User: What is the target, and where does the binder sit?

Model: The target is a putative endonuclease from Betaproteobacteria, possibly one domain of it. A nanobody sits along an exposed strand, between flanking helices and beside an acidic loop. Every structure here, and every gain, loss or tie, is a computational estimate rather than a measurement.

User: The target sequence is: MAHSDDTPWFLYMIECDNGSIYTGIAVDVASRFQAHMSGKGAKYTRAHKPRELLLAVRYPNRSIASKAEYEFKKLPAKQKRMWIAKGIELAEVQHI

The starting nanobody is: QVQLAETGGGLVQPGGARTLSCAASESVSSFLSIGWYRQAPGKPRELVAEIKKGGGIKYGDSLKGRFTISRDNAANTVNLQMNNLAPEDTALYYCNALALVRGIRTLYWGQGTQVTVSS

Numbering runs sequentially along each chain, without an antibody scheme. What holds them together?

Model: The binder's CDR3 loop pairs backbone to backbone with target A56 and R58, while its side chains rest on nearby, mostly hydrophobic residues. Binder K58 forms a salt bridge with target E89. Each variant edits the best design so far, initially this one.

User: Take S to I at position 33 and L to P at position 107. Binder S33 has no steady contact; L107 bonds to the backbone of target A56 and R58 and lies against V57 and I88. Do these edits weaken predicted binding?

Model: Yes, greatly, and no reliable pose emerges. Proline lacks the backbone NH used in strand pairing, a plausible cause, though the two edits are not separated.

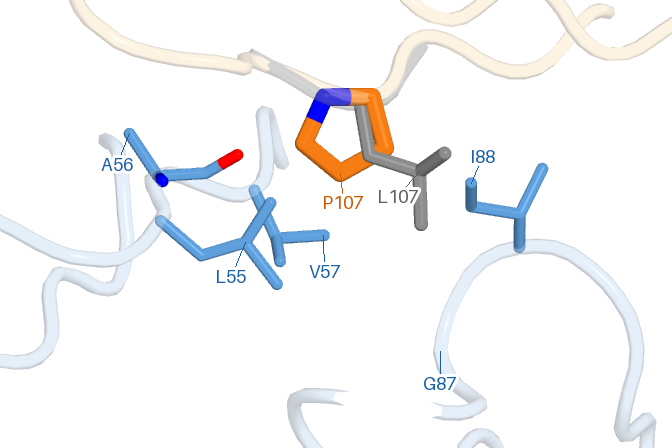
L to P at position 107, overlaid on the earlier pose near target A56, V57 and I88, with the old side chain gray, the new orange and target residues blue. The close-ups each come from a single predicted structure, whose polar contacts are dashed; the text counts only contacts that most of the models share.

User: Next come L to I at position 98 and L to I at position 107. Both leucines touch target I88. Is this variant predicted to bind worse than the best design so far?

Model: Yes, far worse, with no dependable placement. Isoleucine is equally hydrophobic but branches nearer the backbone, so shape may matter at one or both positions.

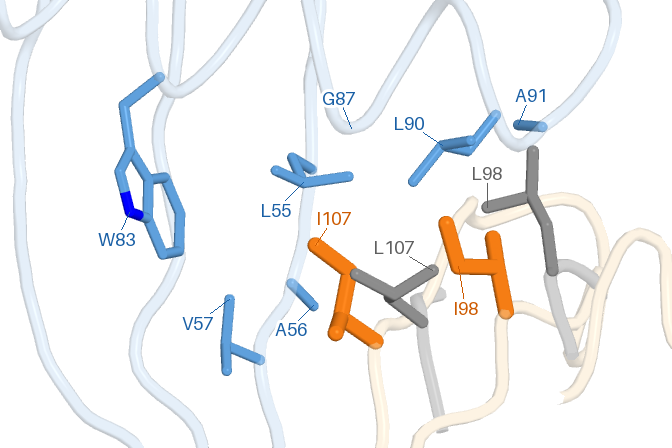
L to I at positions 98 and 107, near target V57, W83 and G87.

User: Consider I to V at position 104, R to F at 105, L to V at 107 and Y to L at 108. The originals touch target V29, A30 and L53 (from 104), A56 (105), A56 through R58 and I88 (107), and R58 (108). Is predicted binding stronger or weaker?

Model: Much weaker, and the complex is uncertain. The shorter valines may leave gaps, but no single edit can be blamed.

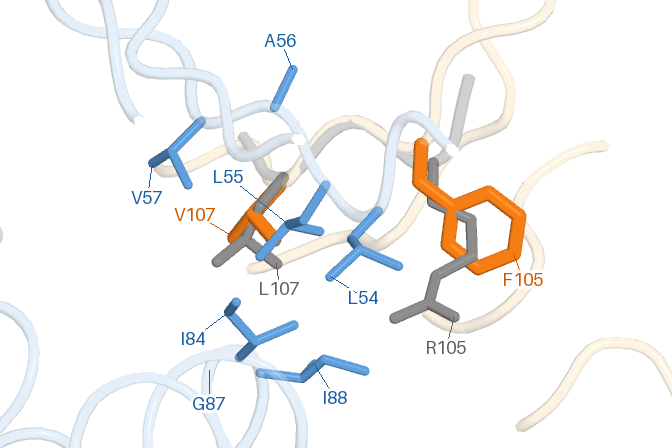
R to F at position 105 and L to V at 107, overlaid on the earlier pose near target L55, V57 and I88.

User: Now N to V at position 96, I to L at 104, T to M at 106 and Y to D at 108. Binder N96 lacks steady contacts, I104 covers target V29, A30 and L53, T106 meets F10 and A56, and Y108 meets R58. What happens to predicted engagement?

Model: It probably falls sharply, with no convincing pose. Aspartate might seem suited to target R58, but any benefit is hidden in this combination.

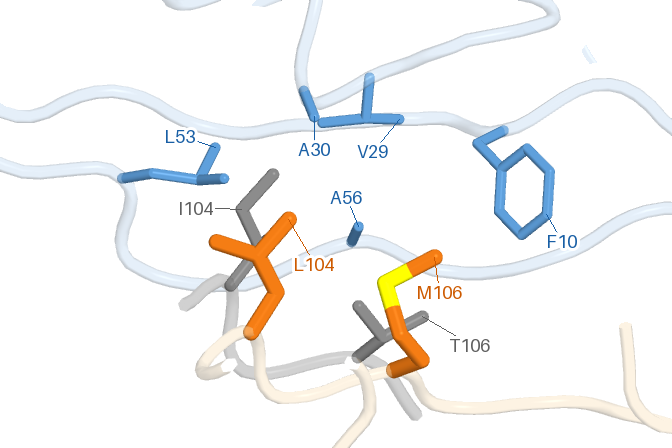
I to L at position 104 and T to M at 106, near target F10, V29 and L53.

User: Do N to L at position 96 and T to L at 106 weaken predicted binding? Of the originals, only T106 has steady partners, target F10 and A56.

Model: Yes, severely; the binder finds no settled position. Threonine is compact and favors strands, so leucine may fit poorly there, though position 96 could also contribute.

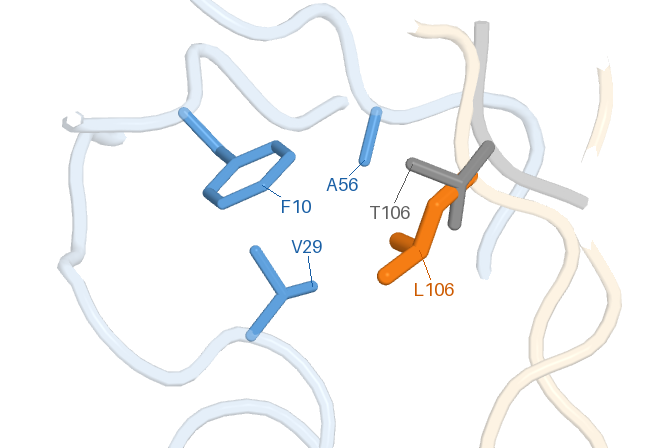
T to L at position 106, near target F10, V29 and A56.

User: Take L to T at position 98, I to Y at 104, L to H at 107 and Y to N at 108. The old residues lie against target I88, the V29 patch, V57 and R58, respectively. Is this variant worse in the predictions?

Model: Yes, far worse, without a trustworthy pose. Putting polar groups into several hydrophobic contacts probably costs packing.

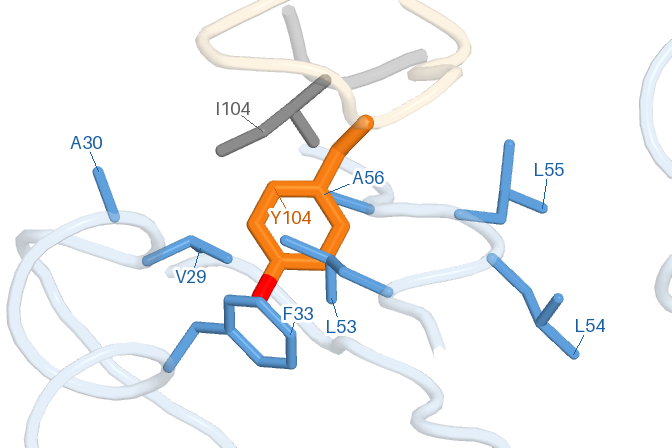
I to Y at position 104, overlaid on the earlier pose near target V29, A30 and L53.

User: Next are S to W at position 33, E to T at 50, I to P at 104 and T to L at 106. Binder S33 has no steady partner, E50 sits near like-charged target E89, and I104 and T106 cover the V29 and F10 patches. Stronger or weaker, as modelled?

Model: Much weaker, with no reliable arrangement. Any relief of charge repulsion may be outweighed by disturbing CDR3.

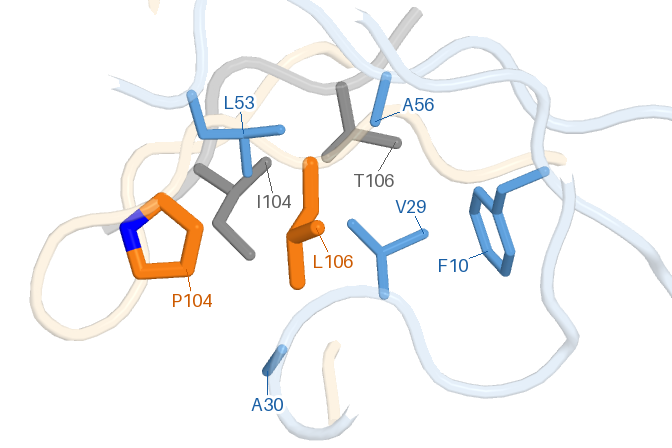
I to P at position 104 and T to L at 106, near target F10, V29 and L53.

User: Predict the effect of N to Y at position 96, R to A at 105, L to V at 107 and Y to F at 108. Binder N96 has no steady contact; the others line the target strand from A56 to R58.

Model: Probably far weaker engagement, and the pose is unresolved. Backbone bonds remain chemically possible, which suggests that side chains matter too.

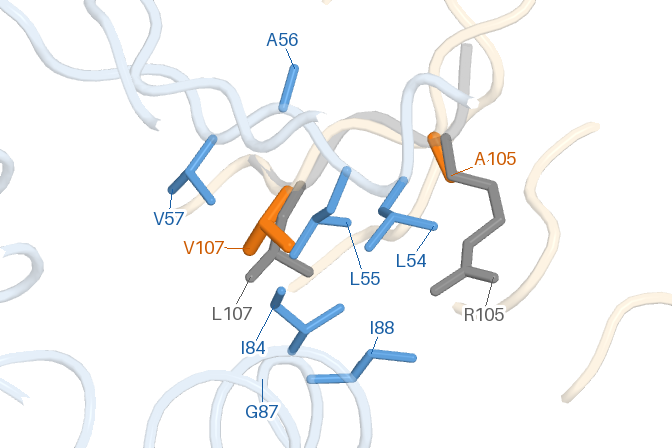
R to A at position 105 and L to V at 107, overlaid on the earlier pose near target A56, V57 and I88.

User: In CDR2, take E to M at position 50 and K to R at 52. Binder E50 is near target E89, and K52 has no steady partner. Do these edits weaken predicted binding?

Model: No, they strengthen it, making this the best design so far. Binder M50 grazes target L90, while R52 hydrogen bonds to the L90 backbone and rests against L90 and A91. The pose shifts, and binder V2 gains a backbone hydrogen bond with target R58. Removing repulsion and adding arginine's reach could both help beside this acidic loop.

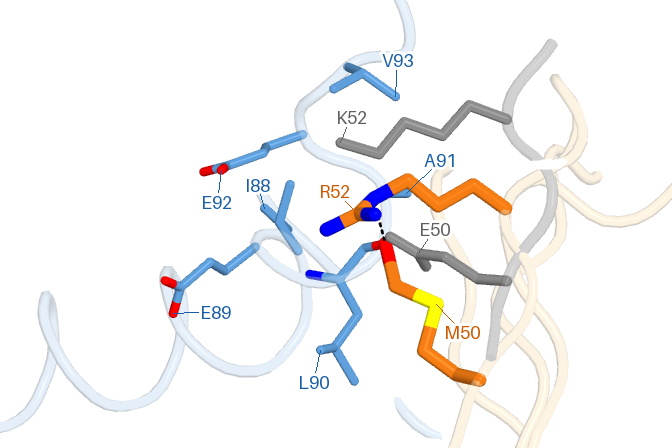
E to M at position 50 and K to R at 52, near target E89, L90 and A91.

User: From that design, try R to S at position 52 and R to G at 105. Binder R52 holds target L90 and A91; R105 now forms a salt bridge with target E52, besides touching A56 and I88. Is this variant predicted to be worse?

Model: Yes, far worse, with no credible pose. Neither small residue can replace arginine's reach or charge, and glycine may loosen the strand.

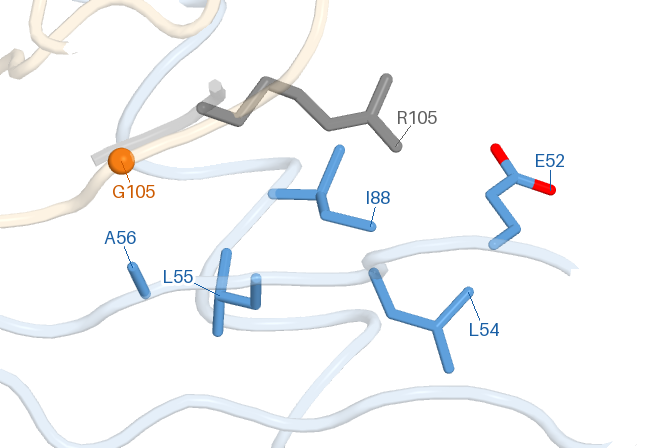
R to G at position 105, near target E52, A56 and I88.

User: Now L to G at position 32, S to D at 33, R to G at 102 and R to M at 105. The first two touch target A91, L32 only lightly; R102 grazes D28, and R105 pairs with E52. Is computed binding stronger or weaker?

Model: Much weaker, and the placement is unreliable. Losing positive charges and adding a negative one probably suits this acidic surface poorly.

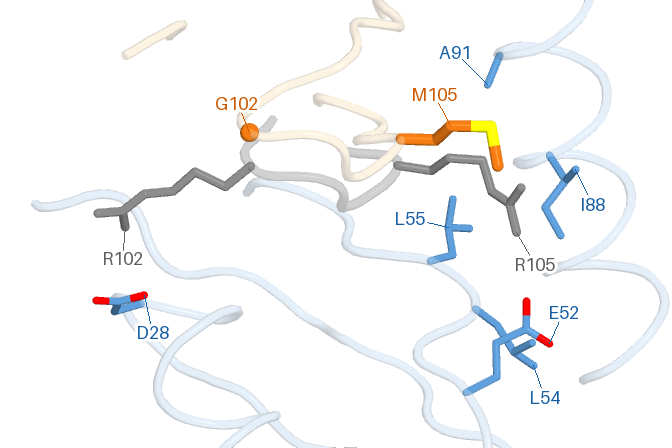
R to G at position 102 and R to M at 105, near target D28, E52 and I88.

User: What is predicted for L to F at position 32 and S to Q at 33, both CDR1 residues beside target A91?

Model: Probably weaker engagement. Binder F32 still only brushes target A91, while Q33 lies against L90 and hydrogen bonds to the A91 backbone. The bond between binder V2 and target R58 disappears, so the local gain may cost fit elsewhere.

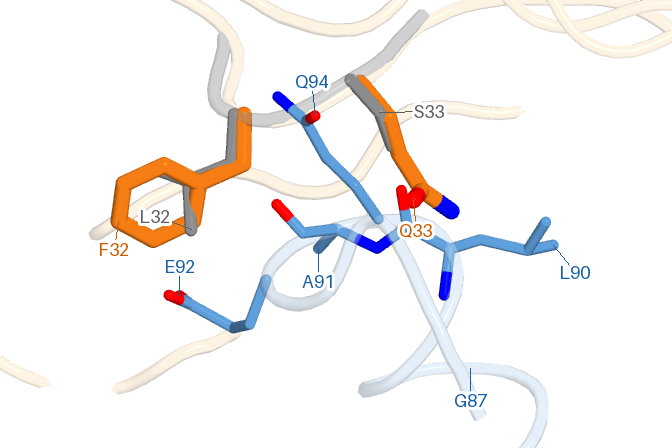
L to F at position 32 and S to Q at 33, near target L90 and A91.

User: Take L to M at position 107 and Y to I at 108. Binder L107 bonds to the target strand and touches V57; Y108 rests on R58. Do these edits weaken predicted binding?

Model: No, it strengthens, and both edits carry forward. The new residues keep the same partners, so contacts do not explain the gain. Methionine's flexibility or isoleucine's preference for strands may contribute.

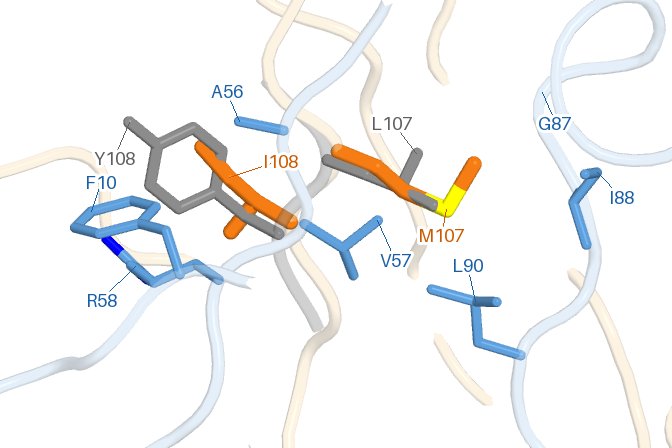
L to M at position 107 and Y to I at 108, near target A56, V57 and R58.

User: Next, I to M at position 104 and R to K at 105. Binder I104 covers target V29, A30 and L53; R105 bonds to E52 and the backbones of L54 and A56. Is this variant predicted to trail the best design so far?

Model: Yes, it is worse. Binder M104 covers the same patch, but K105 keeps only the A56 backbone bond. Although binder R102 gains a salt bridge with target D28, lysine seems unable to replace arginine's branched hydrogen-bonding group. Methionine may share the blame.

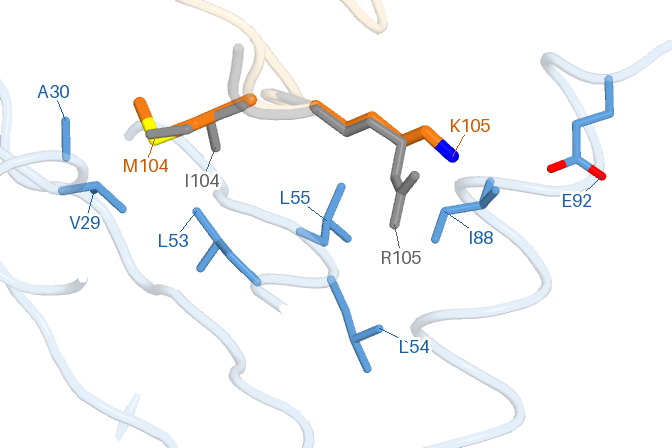
I to M at position 104 and R to K at 105, near target V29, L53 and L54.

User: Consider I to W at position 104, R to Y at 105, T to L at 106 and M to V at 107. The old residues contact the target's V29 patch, E52, F10 and V57, respectively. Stronger or weaker in prediction?

Model: Far weaker, with no dependable pose. Bulky aromatics may crowd the strand, and the salt bridge from position 105 becomes impossible.

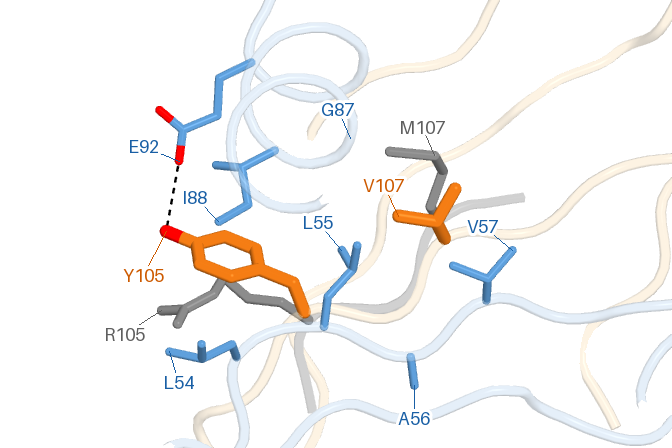
R to Y at position 105 and M to V at 107, near target L54, V57 and I88.

User: Predict the consequence of K to R at position 53, G to S at 56, N to R at 96 and L to R at 100. None of these binder residues has a steady target contact.

Model: Probably stronger engagement, and all four edits enter the best design so far. Only R96 finds a partner, hydrogen bonding to the backbone of target G87. The pose shifts: binder L98 meets target I88, M107 reaches W83, and R102 forms a salt bridge with D28. Added positive charge may help, but no edit is isolated.

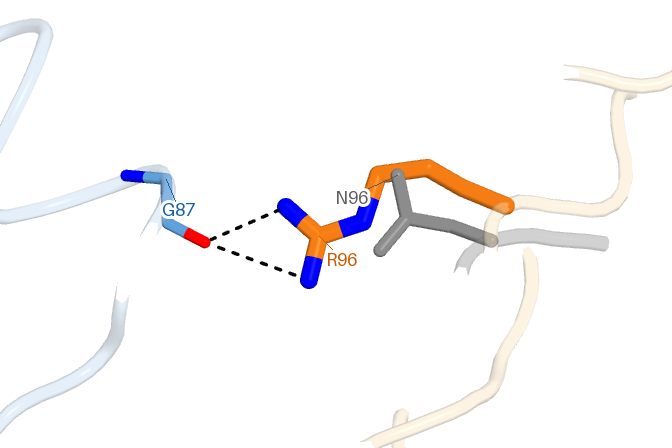
N to R at position 96, beside target G87.

User: Take M to E at position 50, R to K at 53, M to L at 107 and I to Y at 108. Binder M50 grazes target E89, R53 lacks steady contacts, M107 touches V57, W83 and G87, and I108 meets R58. Is predicted binding weakened?

Model: Yes, greatly. Binder E50 and K53 have no steady partners, and Y108 still meets target R58. Binder L107 keeps its backbone bonds but trades target W83 for L55. That lost packing, or restored negative charge near the acidic loop, may be responsible.

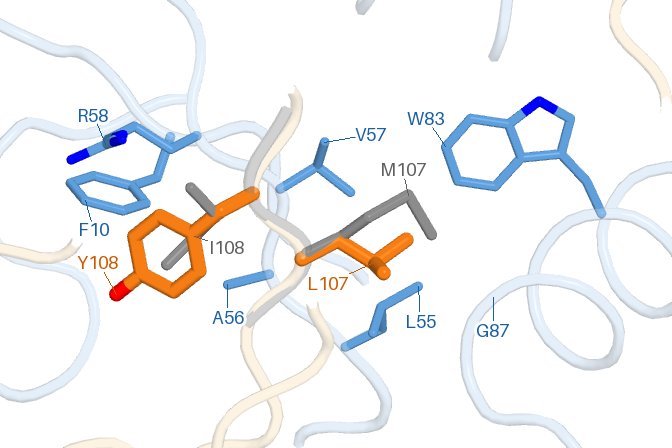
M to L at position 107 and I to Y at 108, near target V57, R58 and W83.

User: Now L to D at position 98 and R to H at 102. Binder L98 rests on target I88, and R102 pairs with D28. Is this variant worse, as computed?

Model: Yes, far worse. The pose shifts, binder D98 lies against target A91, and H102 has no steady contact. Binder R105 gains a salt bridge with target E92 but loses its L54 bond. Giving up both a hydrophobic contact and the D28 pairing probably outweighs that gain.

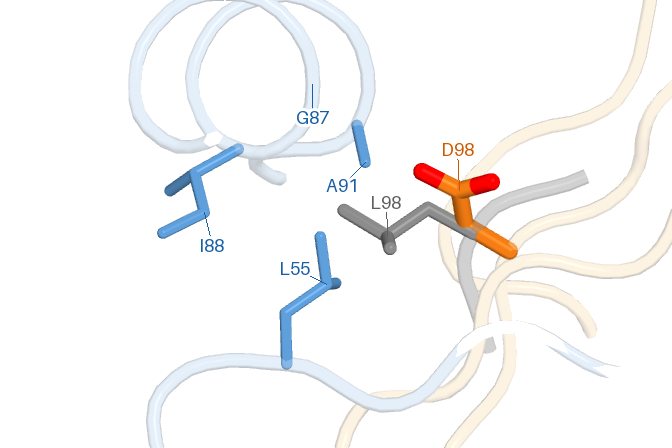
L to D at position 98, near target I88 and A91.

User: Take S to R at position 56, R to Y at 96, L to E at 98 and I to L at 108. Binder S56 has no steady partner; the others contact target G87, I88 and R58, respectively. Stronger or weaker predicted binding?

Model: Much weaker. Binder R56 finds no partner and L108 keeps target R58. Binder Y96 gives up the G87 bond and rests on target I88, which E98 only skims. In the shifted pose, binder Y37 meets target I88, while R105 loses L54 and I88 and touches L55. Acidic side chains at position 98 appear to suit this hydrophobic spot poorly, though neither is tested alone.

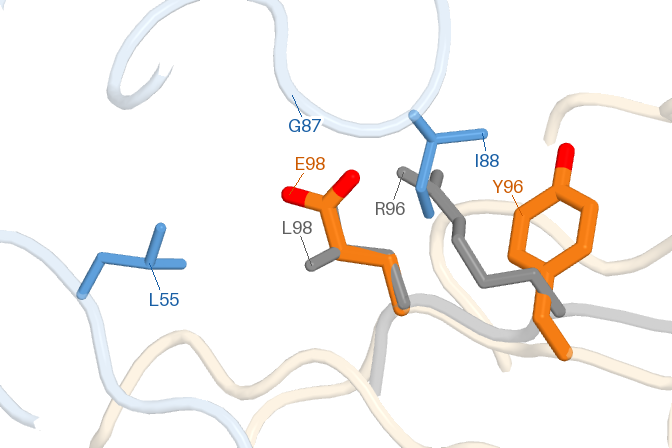
R to Y at position 96 and L to E at 98, near target G87 and I88.

User: Which design is best overall?

Model: The one carrying M50, R52, R53, S56, R96, R100, M107 and I108, which has a confident modelled interface and is predicted to bind far better than the start: QVQLAETGGGLVQPGGARTLSCAASESVSSFLSIGWYRQAPGKPRELVAMIRRGGSIKYGDSLKGRFTISRDNAANTVNLQMNNLAPEDTALYYCRALARVRGIRTMIWGQGTQVTVSS

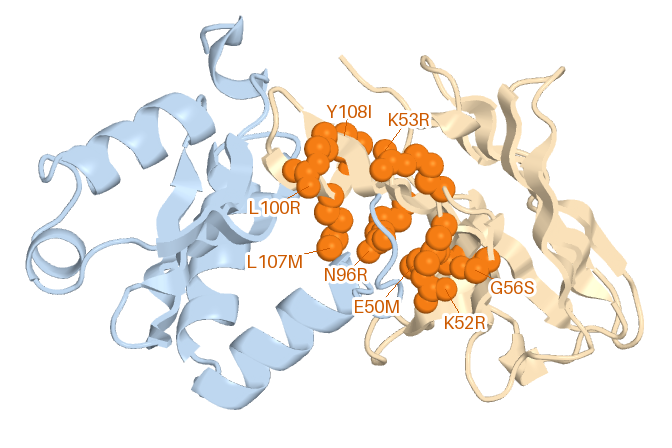
The final complex, with the target pale blue, the binder pale orange and side chains differing from the start as orange spheres.

User: What does this target want from a binder?

Model: The predictions favor a CDR3 strand whose positions 105 and 107 pair with the backbone of target A56 and R58. Around it, they favor closely fitting side chains: binder I104 on target V29, A30 and L53, compact T106 on F10 and A56, flexible M107 on V57, W83 and G87, I108 on R58, and L98 on I88.

They also favor long, positive side chains around that core. In the final model, binder R52 forms salt bridges with target E89 and E92, K58 with E89, and R102 with D28. Binder R96 and R105 hydrogen bond to the backbones of target G87 and L54.

They disfavor acidic residues at binder positions 50 and 98, proline in the pairing segment, larger residues at 106, and replacing I104 or R105, even conservatively. Every variant combines edits, so these are inferred preferences rather than isolated effects.